# Designing an antibody Fv against a bacterial DUF6922 domain-containing protein

The target, a DUF6922 domain-containing protein or one domain of it: MKSKIPENIAPCFWSYNIEDIDLKKDKEMVITRILNYGSPERIKWLYSVYAEDDVKDVVLNPGRGKWFKKVLNFWETMLKIEIPKSKKEKAIFRLDPF

The starting Fv, numbered sequentially along each chain: VH: QVQLVQSGAEVKKPGSSVKVSCKASGGTFSNDDISWVRQAPGQGLEWMGWILVFVGLTNYAQKFQGRVIITADESSNTAYMELNSLKSEDTAVYYCAKLFPEDDDFLLKRLDAALDIWGQGTMVTVSS VL: DIVLTQTPLSLPVSLGDQASISCRSSQSDEDSDDDNFVHWYLQKPGQSPKLLIYKTSNRDSGVPDRFSGSGSGTDFTLKISRVEAEDLGVYFCSQGSVSYRITFGAGTKLELK

Predicted complex (target, then binder):
């Protein structure tokens, strides 16, 4: 189901047509973007859409080259999960500004 | 403009628990990160843990893991720190402290852990 | 967790002196892979700590320009160019670990000779 993304969340998806985002099909991308670029209010919205287990699953299987190192380490800690080192290293942006 | 007002002093017996409250006013508590820090008489500052109020996730110092529970109630703008199995060495002033102004910060800016606003402190005395 | 080592633990001064306080971190650049920062606080007798310097060198609002912070890697310094009576108290540095836990240094007491 395509869901309407609130106006205050939309800036996190600058490279997408918002109307084409499907919260079920695009779950990995939505969670990844909001966790990396979101404000507290945006992350609170994310938790209203997805269960914490969905968030944990995405962080445990982080997309290659899609994560700031500090962000990935932070969510690993706060969600009390352990990402295999090789997966974590591959997930981090090569030019991480943090 | 944000102020943190803590509950009053407490005297406790060893083995009991204490729950200190920290009420925020004049600000946007629901998007805040709240830390708890204690200071035994004549000693330095000891960080106990924090809570991401907006999602209810916590991170505790290893020393307090299993004894401390930090919670928040967004509807009342109040955070709580509960310390269980009290010992005499837990006698201290307990502070709550807020990390960042809410409005403009990415989560990432909060990861640097500056404690900007502090409560007045709550003296907890543990004696038999 | 991080160990922050402050030196000296006690710093006797006369008013008008320059003061320098060191904070050394056990967390290296290799461990964090990022810029390391420390924050500095002043606690006056009977008061809550107050933030002075955040992210190593940035003065908090209302902090006089006689306070300056510097450093990188594992070595950080707080300097007071001319100590005033209101500057007396205990100075703490703090740093967040890679596990997002906060450590404080043991403190440096700035006191009159």
């Amino acid at each position: 189901m395509k869901s309407k993304i609130p106006e205050n969340i939309a800036p996190c998806f600058w490279s997408y047509n918002i109307e084409d985002i499907d919260l079920k099909k695009d779950k990995e991308m939505v969670i990844t973007r909001i966790l990396n670029y979101g404000s507290p209010e945006r992350i609170k919205w994310l938790y209203s859409v997805y269960a914490e287990d969905d968030v944990k699953d995405v962080v445990l299987n982080p997309g290659r080259g899609k994560w700031f190192k500090k962000v990935l380490n932070f969510w690993e800690t706060m969600l009390k999960i352990e990402i295999p080192k090789s997966k974590k290293e591959k997930a981090i942006f090569r030019l991480d500004p943090f | 403009q944000v102020q943190l007002v803590q509950s009053g002093a407490e005297v406790k017996k060893p083995g009991s628990s204490v729950k200190v409250s920290c009420k925020a006013s004049g600000g946007t508590f629901s998007n805040d990160d709240i830390s708890w820090v204690r200071q035994a008489p004549g000693q330095g500052l000891e960080w106990m843990g924090w809570i991401l109020v907006f999602v209810g996730l916590t991170n505790y110092a290893q020393k307090f893991q299993g004894r401390v529970i930090i919670t928040a109630d967004e509807s009342s703008n109040t955070a709580y720190m509960e310390l269980n199995s009290l010992k005499s060495e837990d006698t201290a002033v307990y502070y709550c402290a807020k990390l960042f102004p809410e409005d403009d910060d990415f989560l990432l800016k909060r990861l640097d852990a500056a404690l900007d606003i502090w409560g007045q402190g709550t003296m907890v005395t543990v004696s038999s | 967790d991080i160990v922050l080592t402050q030196t000296p633990l006690s710093l006797p001064v006369s008013l008008g002196d320059q003061a320098s306080i060191s904070c050394r971190s056990s967390q290296s650049d290799e461990d964090s892979d990022d810029d390391n920062f420390v924050h500095w606080y002043l606690q006056k007798p009977g008061q809550s700590p107050k933030l002075l310097i955040y992210k190593t060198s940035n003065r908090d609002s209302g902090v006089p320009d006689r306070f300056s912070g510097s450093g990188s890697g594992t070595d950080f310094t707080l300097k007071i160019s001319r100590v005033e009576a209101e500057d007396l108290g205990v100075y703490f540095c703090s740093q967040g670990s890679v596990s997002y836990r906060i450590t404080f240094g043991a403190g440096t007491k700035l006191e009159l000779k």

None of these binders has been made or assayed, so every structure and binding effect is a prediction.

## The heavy-chain loops and VL position 100

The first mutant, VH P101->T / VH F106->S / VL Y100->F, is predicted to be neutral. VH position 101, in CDR-H3, has no lasting target contact before or after. VH S106 gives up the phenylalanine's contact with target Y37 and only grazes G38. In CDR-L3, removing the tyrosine hydroxyl costs a hydrogen bond to the backbone of target K70, but the ring lies against K70, N73, F74 and T77, and VL D34 gains a salt bridge to K70. These gains and losses may cancel. The starting design remains the best design so far.

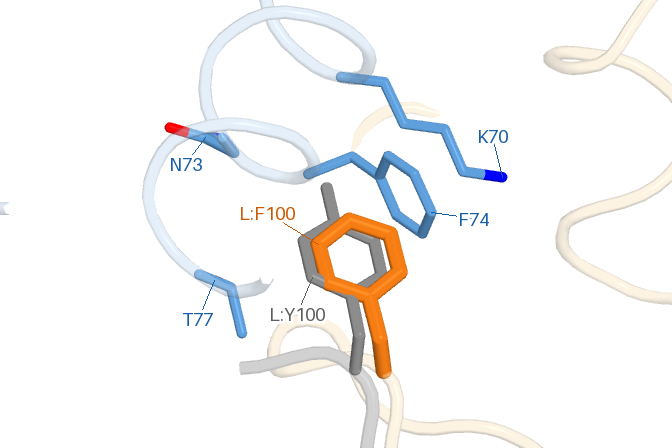
VL Y100->F beside target K70, N73, F74 and T77, with the old side chain gray, the new one orange and target residues blue. In every panel, a dashed line is a polar contact in that particular model; a bond that most other predictions lack is treated as absent in the text.

VH L52->R / VH L57->D / VL Y100->S is expected to hurt badly. The mutant cannot be placed reliably on the target, so its contacts are unknown. The two CDR-H2 leucines had covered target F74, W75, M78 and L79 between them. Burying charges against such a nonpolar helical surface is costly, and serine cannot fill the tyrosine's space, although the three effects cannot be separated.

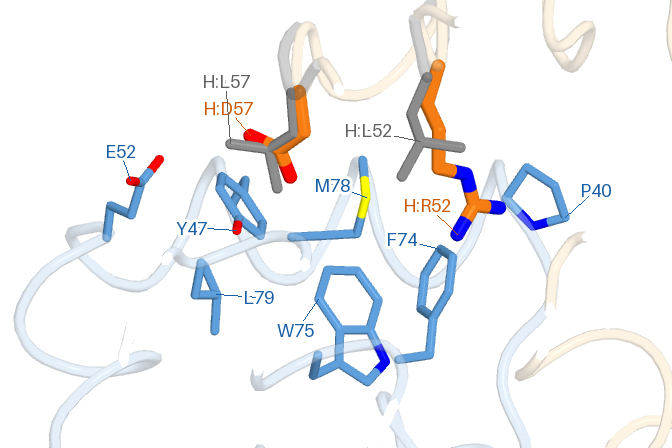
VH L57->D / VH L52->R laid onto the earlier design's pose, near target Y47, E52, F74, W75, M78 and L79.

With VH F54->G / VH F106->S / VL S99->T, binding is predicted to weaken. The VH F54 ring had rested on target P40 and I43, whereas glycine merely brushes K44. Nearby, VH L52 moves from target F74 and M78 to P40, and the VH T58 backbone loses its hydrogen bond to target K80. VH S106 again leaves target Y37, and VL position 99 stays at the fringe of target T77. Since the swap at 106 also appears in the neutral mutant, a disturbed CDR-H2 is the likelier cause.

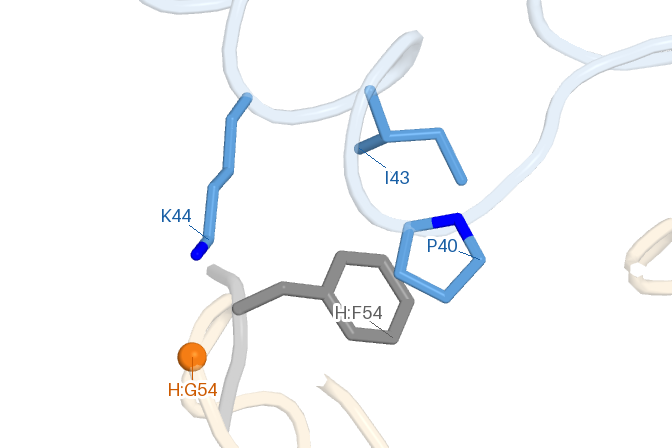
VH F54->G near target P40, I43 and K44.

VH L107->I / VL S99->T / VL Y100->F is predicted to strengthen binding. In CDR-H3, the leucine had touched target I43, F74 and W75. Isoleucine keeps I43 and adds a backbone-to-backbone hydrogen bond with G38, perhaps because its branching near the main chain reshapes the loop. VL T99 still only skims target T77, and VL F100 again trades its hydrogen bond for nonpolar contact. No swap is isolated, and all three carry forward into the new best design so far.

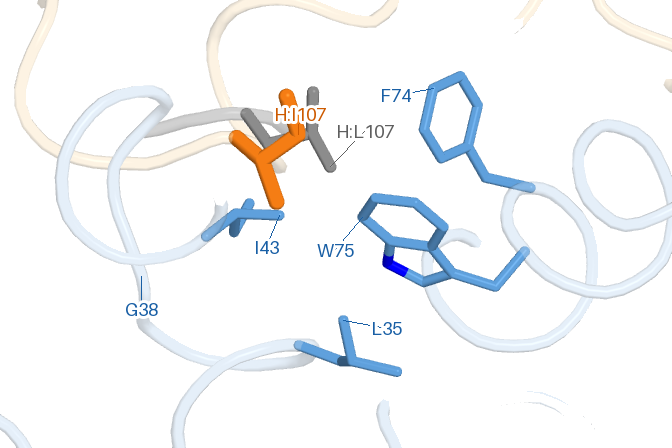
VH L107->I among target L35, G38, I43, F74 and W75.

## CDR-H2 and the faces of the target helices

VH F54->R / VH L57->I / VH L108->I is expected to hurt relative to this new design. VH R54 forms a salt bridge with target E41, but leaves I43 and brings its positive charge close to K44. VH I57 keeps target W75 and M78 but misses L79, while VH I108 extends from target V71 to K70 and F74. VH L52 again leaves target F74 and M78. An exposed salt bridge apparently cannot make up for the repulsion and looser CDR-H2 packing.

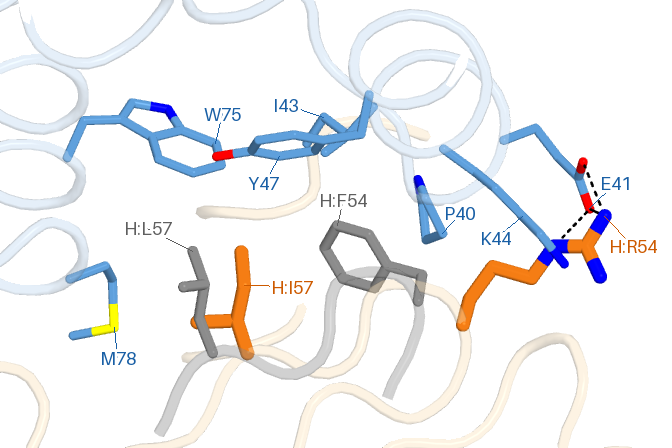
VH F54->R / VH L57->I near target P40, E41, I43, K44, W75 and M78.

A large deleterious effect is predicted for VH N59->V / VH I107->V / VL F100->S. VH V59 adds target T77 to its contact with M78. VH V107 touches target I43 and F74 but lacks the hydrogen bond to G38. VL S100 hardly reaches target F74, where the ring had spanned K70 to T77. That uncovered stretch of helix is a plausible cause, and a regained salt bridge between VH D112 and target K70 does not rescue the mutant.

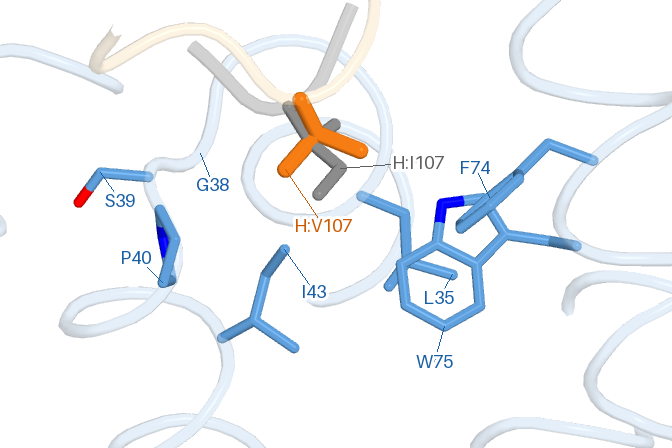
VH I107->V near target G38, I43, F74 and W75.

VH F54->H / VH L57->K / VH D105->Q is predicted to weaken binding sharply. VH H54 meets target P40, E41 and K44 but not I43. VH K57 abandons target W75, M78 and L79 for a salt bridge with E52, and VH L52 slips off target M78. VH position 105 stays marginal to target G38 and S39. Here too, polar contacts seem a poor substitute for buried hydrophobic surface.

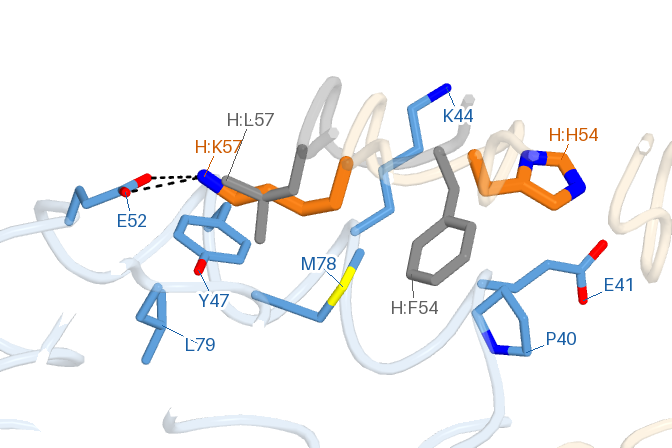
VH L57->K / VH F54->H near target P40, E41, K44, E52, M78 and L79.

VH L52->G / VH D105->Q / VH D112->G is expected to hurt greatly. Glycine at VH 52 removes the side chain that covered target F74 and M78. VH Q105 only skims target Y37 to S39, and VH G112 loses a faint contact with target K70. Elsewhere, VH W50 leaves target F74, VH L111 leaves target K70, and the VH I107 hydrogen bond disappears. A cavity and two newly flexible positions could explain such widespread loosening.

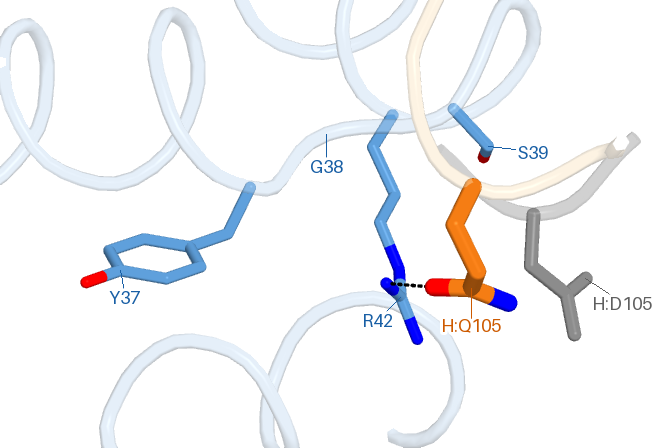
VH D105->Q beside target Y37, G38, S39 and R42.

The mutant VH S30->N / VH F54->Q / VL F100->M is predicted to be strongly deleterious. In CDR-H1, VH N30 loses the serine's slight contact with target K44. VH Q54 retains target P40 but not I43, and VH L52 again drifts from target F74 and M78 to P40. VL M100 makes no persistent contact in this model. The recurring shift suggests that VH F54 helps position its loop, though the VL swap may contribute to the result.

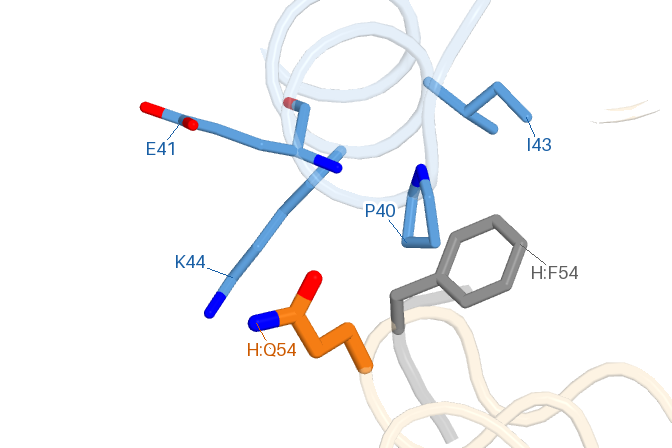
VH F54->Q near target P40, E41, I43 and K44.

## CDR-H3 and CDR-L3 around target F74

Binding is predicted to weaken with VH R110->E / VL D34->N / VL F100->P. VH R110 had leaned on target P40, while the glutamate only grazes F74. VL N34, in CDR-L1, loses a light contact with target K70, along with the charge that complemented it. VL P100 touches target F74, T77 and M78 but leaves K70 and N73. CDR-H3 also loses its contact with target Y37 and its hydrogen bond to G38, so the cost may be spread across several loops.

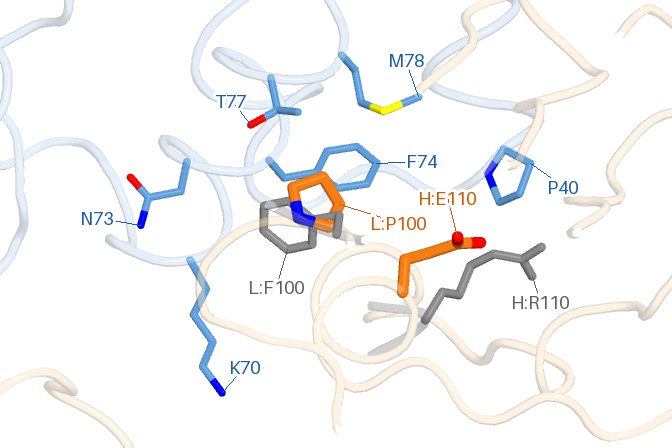
VL F100->P / VH R110->E near target P40, K70, N73, F74, T77 and M78.

VH D33->I / VH A113->G / VL F100->M is predicted to be beneficial. Neither VH position, 33 in CDR-H1 or 113 in CDR-H3, has a stable target contact before or after. VL M100 now lies along target N73, F74 and T77, missing only the ring's contact with K70, and VH W50 leaves target F74. The contacts do not explain the gain, which might come from how the loops are supported. Methionine's behavior evidently depends on the accompanying swaps. All three are kept in the new best design so far.

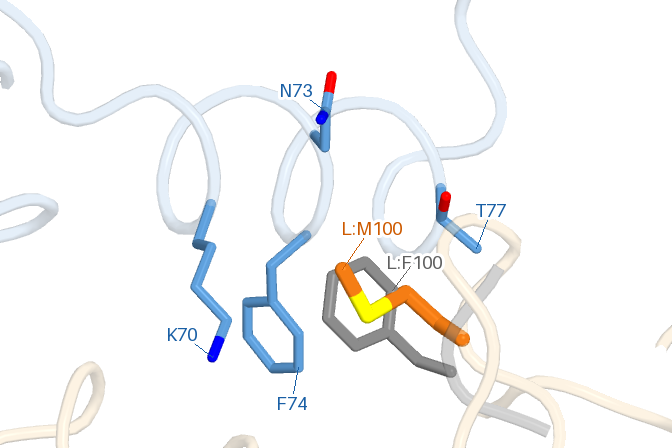
VL F100->M beside target K70, N73, F74 and T77.

Against that design, VH S30->R / VH I107->P / VH L108->F is expected to hurt severely. VH R30 gains a salt bridge with target E41. However, VH I107, which by now sits against target F74 and W75, gives way to a proline that scarcely reaches G38. VH F108 keeps target V71 but loses F68. Proline restricts the backbone and has no amide hydrogen, so it may pull this hydrophobic part of the loop out of place.

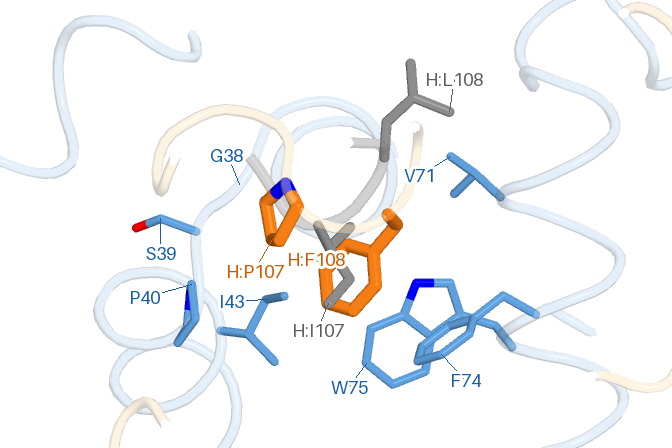
VH I107->P / VH L108->F near target G38, V71, F74 and W75.

## The surface around target I43, Y47 and W75

VH N31->Y / VH V55->M / VH L57->Y is predicted to weaken binding considerably. The larger VH Y31 and M55 find no new partners, keeping target P40 and target I43 and Y47, respectively. VH Y57 hydrogen-bonds to target Y47 and E52 and retains M78 and L79, but loses W75. VH N59 also leaves target M78, and VL M100 leaves target N73. The added bulk may spoil a close fit.

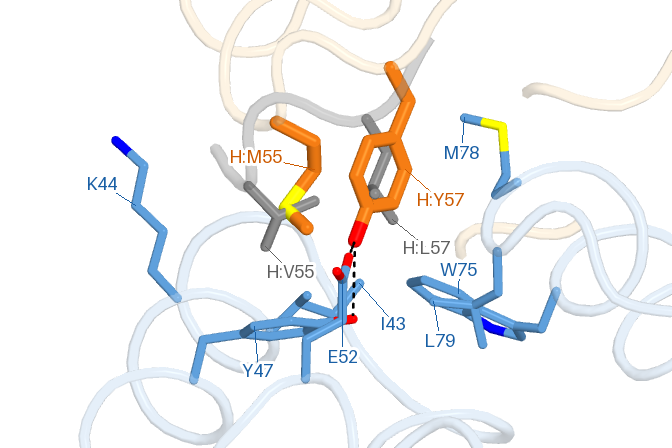
VH L57->Y / VH V55->M near target I43, Y47, E52, W75, M78 and L79.

For VH V55->F / VH L111->W / VL S32->Y, the predicted effect is highly deleterious. VH F55 adds target W75 to I43 and Y47. VH W111 exchanges packing against target K70 and F74 for a hydrogen bond from its backbone to K70, and VL Y32 loses a glancing contact with target K69. The Fv shifts on the target, breaking the VH T58 hydrogen bond to target K80 and the salt bridge between framework VH E74 and target K44. The large rings probably do not fit the earlier orientation.

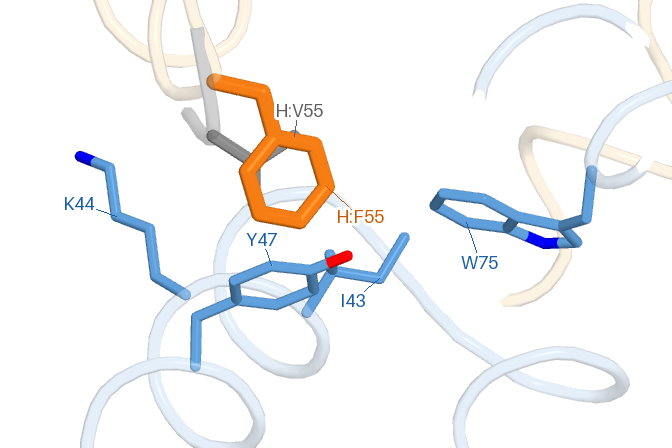
VH V55->F near target I43, K44, Y47 and W75.

VH F54->D / VH L57->K / VH I107->W is expected to hurt substantially. VH D54 leaves target P40 and I43 for K44. VH K57 again pairs with target E52, keeping M78 but losing W75 and L79. VH W107 lies across target G38, S39, P40 and I43 instead of F74 and W75. With VH L52 also displaced to target P40, the Fv seems to lose much of its hold on the hydrophobic patch.

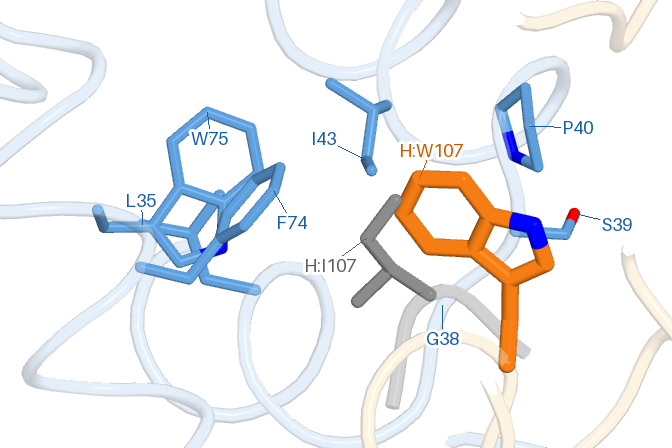
VH I107->W among target G38, S39, P40, I43, F74 and W75.

## What the target wants from a binder

The best design overall carries VH D33->I / VH L107->I / VH A113->G / VL S99->T / VL Y100->M. Its interface is modelled with confidence, and it is predicted to bind more strongly than the starting Fv.

Its sequence: VH: QVQLVQSGAEVKKPGSSVKVSCKASGGTFSNDIISWVRQAPGQGLEWMGWILVFVGLTNYAQKFQGRVIITADESSNTAYMELNSLKSEDTAVYYCAKLFPEDDDFILKRLDGALDIWGQGTMVTVSS VL: DIVLTQTPLSLPVSLGDQASISCRSSQSDEDSDDDNFVHWYLQKPGQSPKLLIYKTSNRDSGVPDRFSGSGSGTDFTLKISRVEAEDLGVYFCSQGSVTMRITFGAGTKLELK

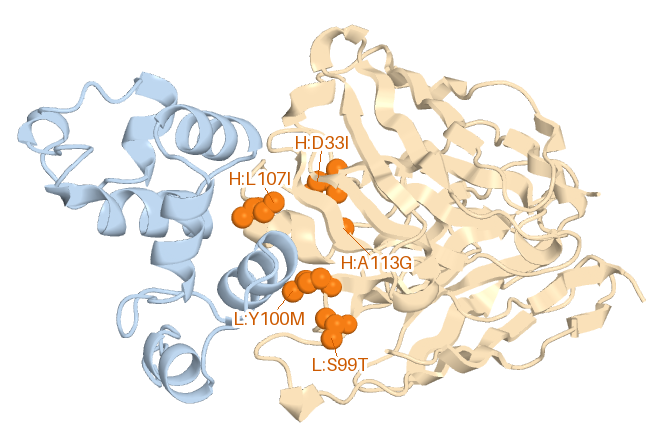
The final complex, with the target pale blue, the binder pale orange and side chains that differ from the start as orange spheres.

The predictions favor close hydrophobic coverage of the target helices, with the caveat that every swap was assessed alongside others. In CDR-H2, they favor leucines at VH 52 and 57 over target F74, W75, M78 and L79, phenylalanine at VH 54 over target P40 and I43, and a compact valine at VH 55 beside target I43 and Y47. In CDR-H3, medium aliphatic side chains suit VH 107, 108 and 111, which together cover target F68, K70, V71, F74 and W75. VL 100 appears to need a sizeable, mostly nonpolar side chain along target N73, F74 and T77, such as phenylalanine or, in a suitable context, methionine.

Polar contacts are favored around this patch: VH D112 and VL D34 with target K70, VH E74 with target K44, and the VH T58 backbone with target K80. The predictions argue against charges or glycines at the hydrophobic CDR-H2 positions, serine or proline at VL 100, proline at VH 107, and bulky rings in place of well-fitted aliphatic side chains. Above all, they disfavor giving up hydrophobic packing to gain a salt bridge with target E41 or E52.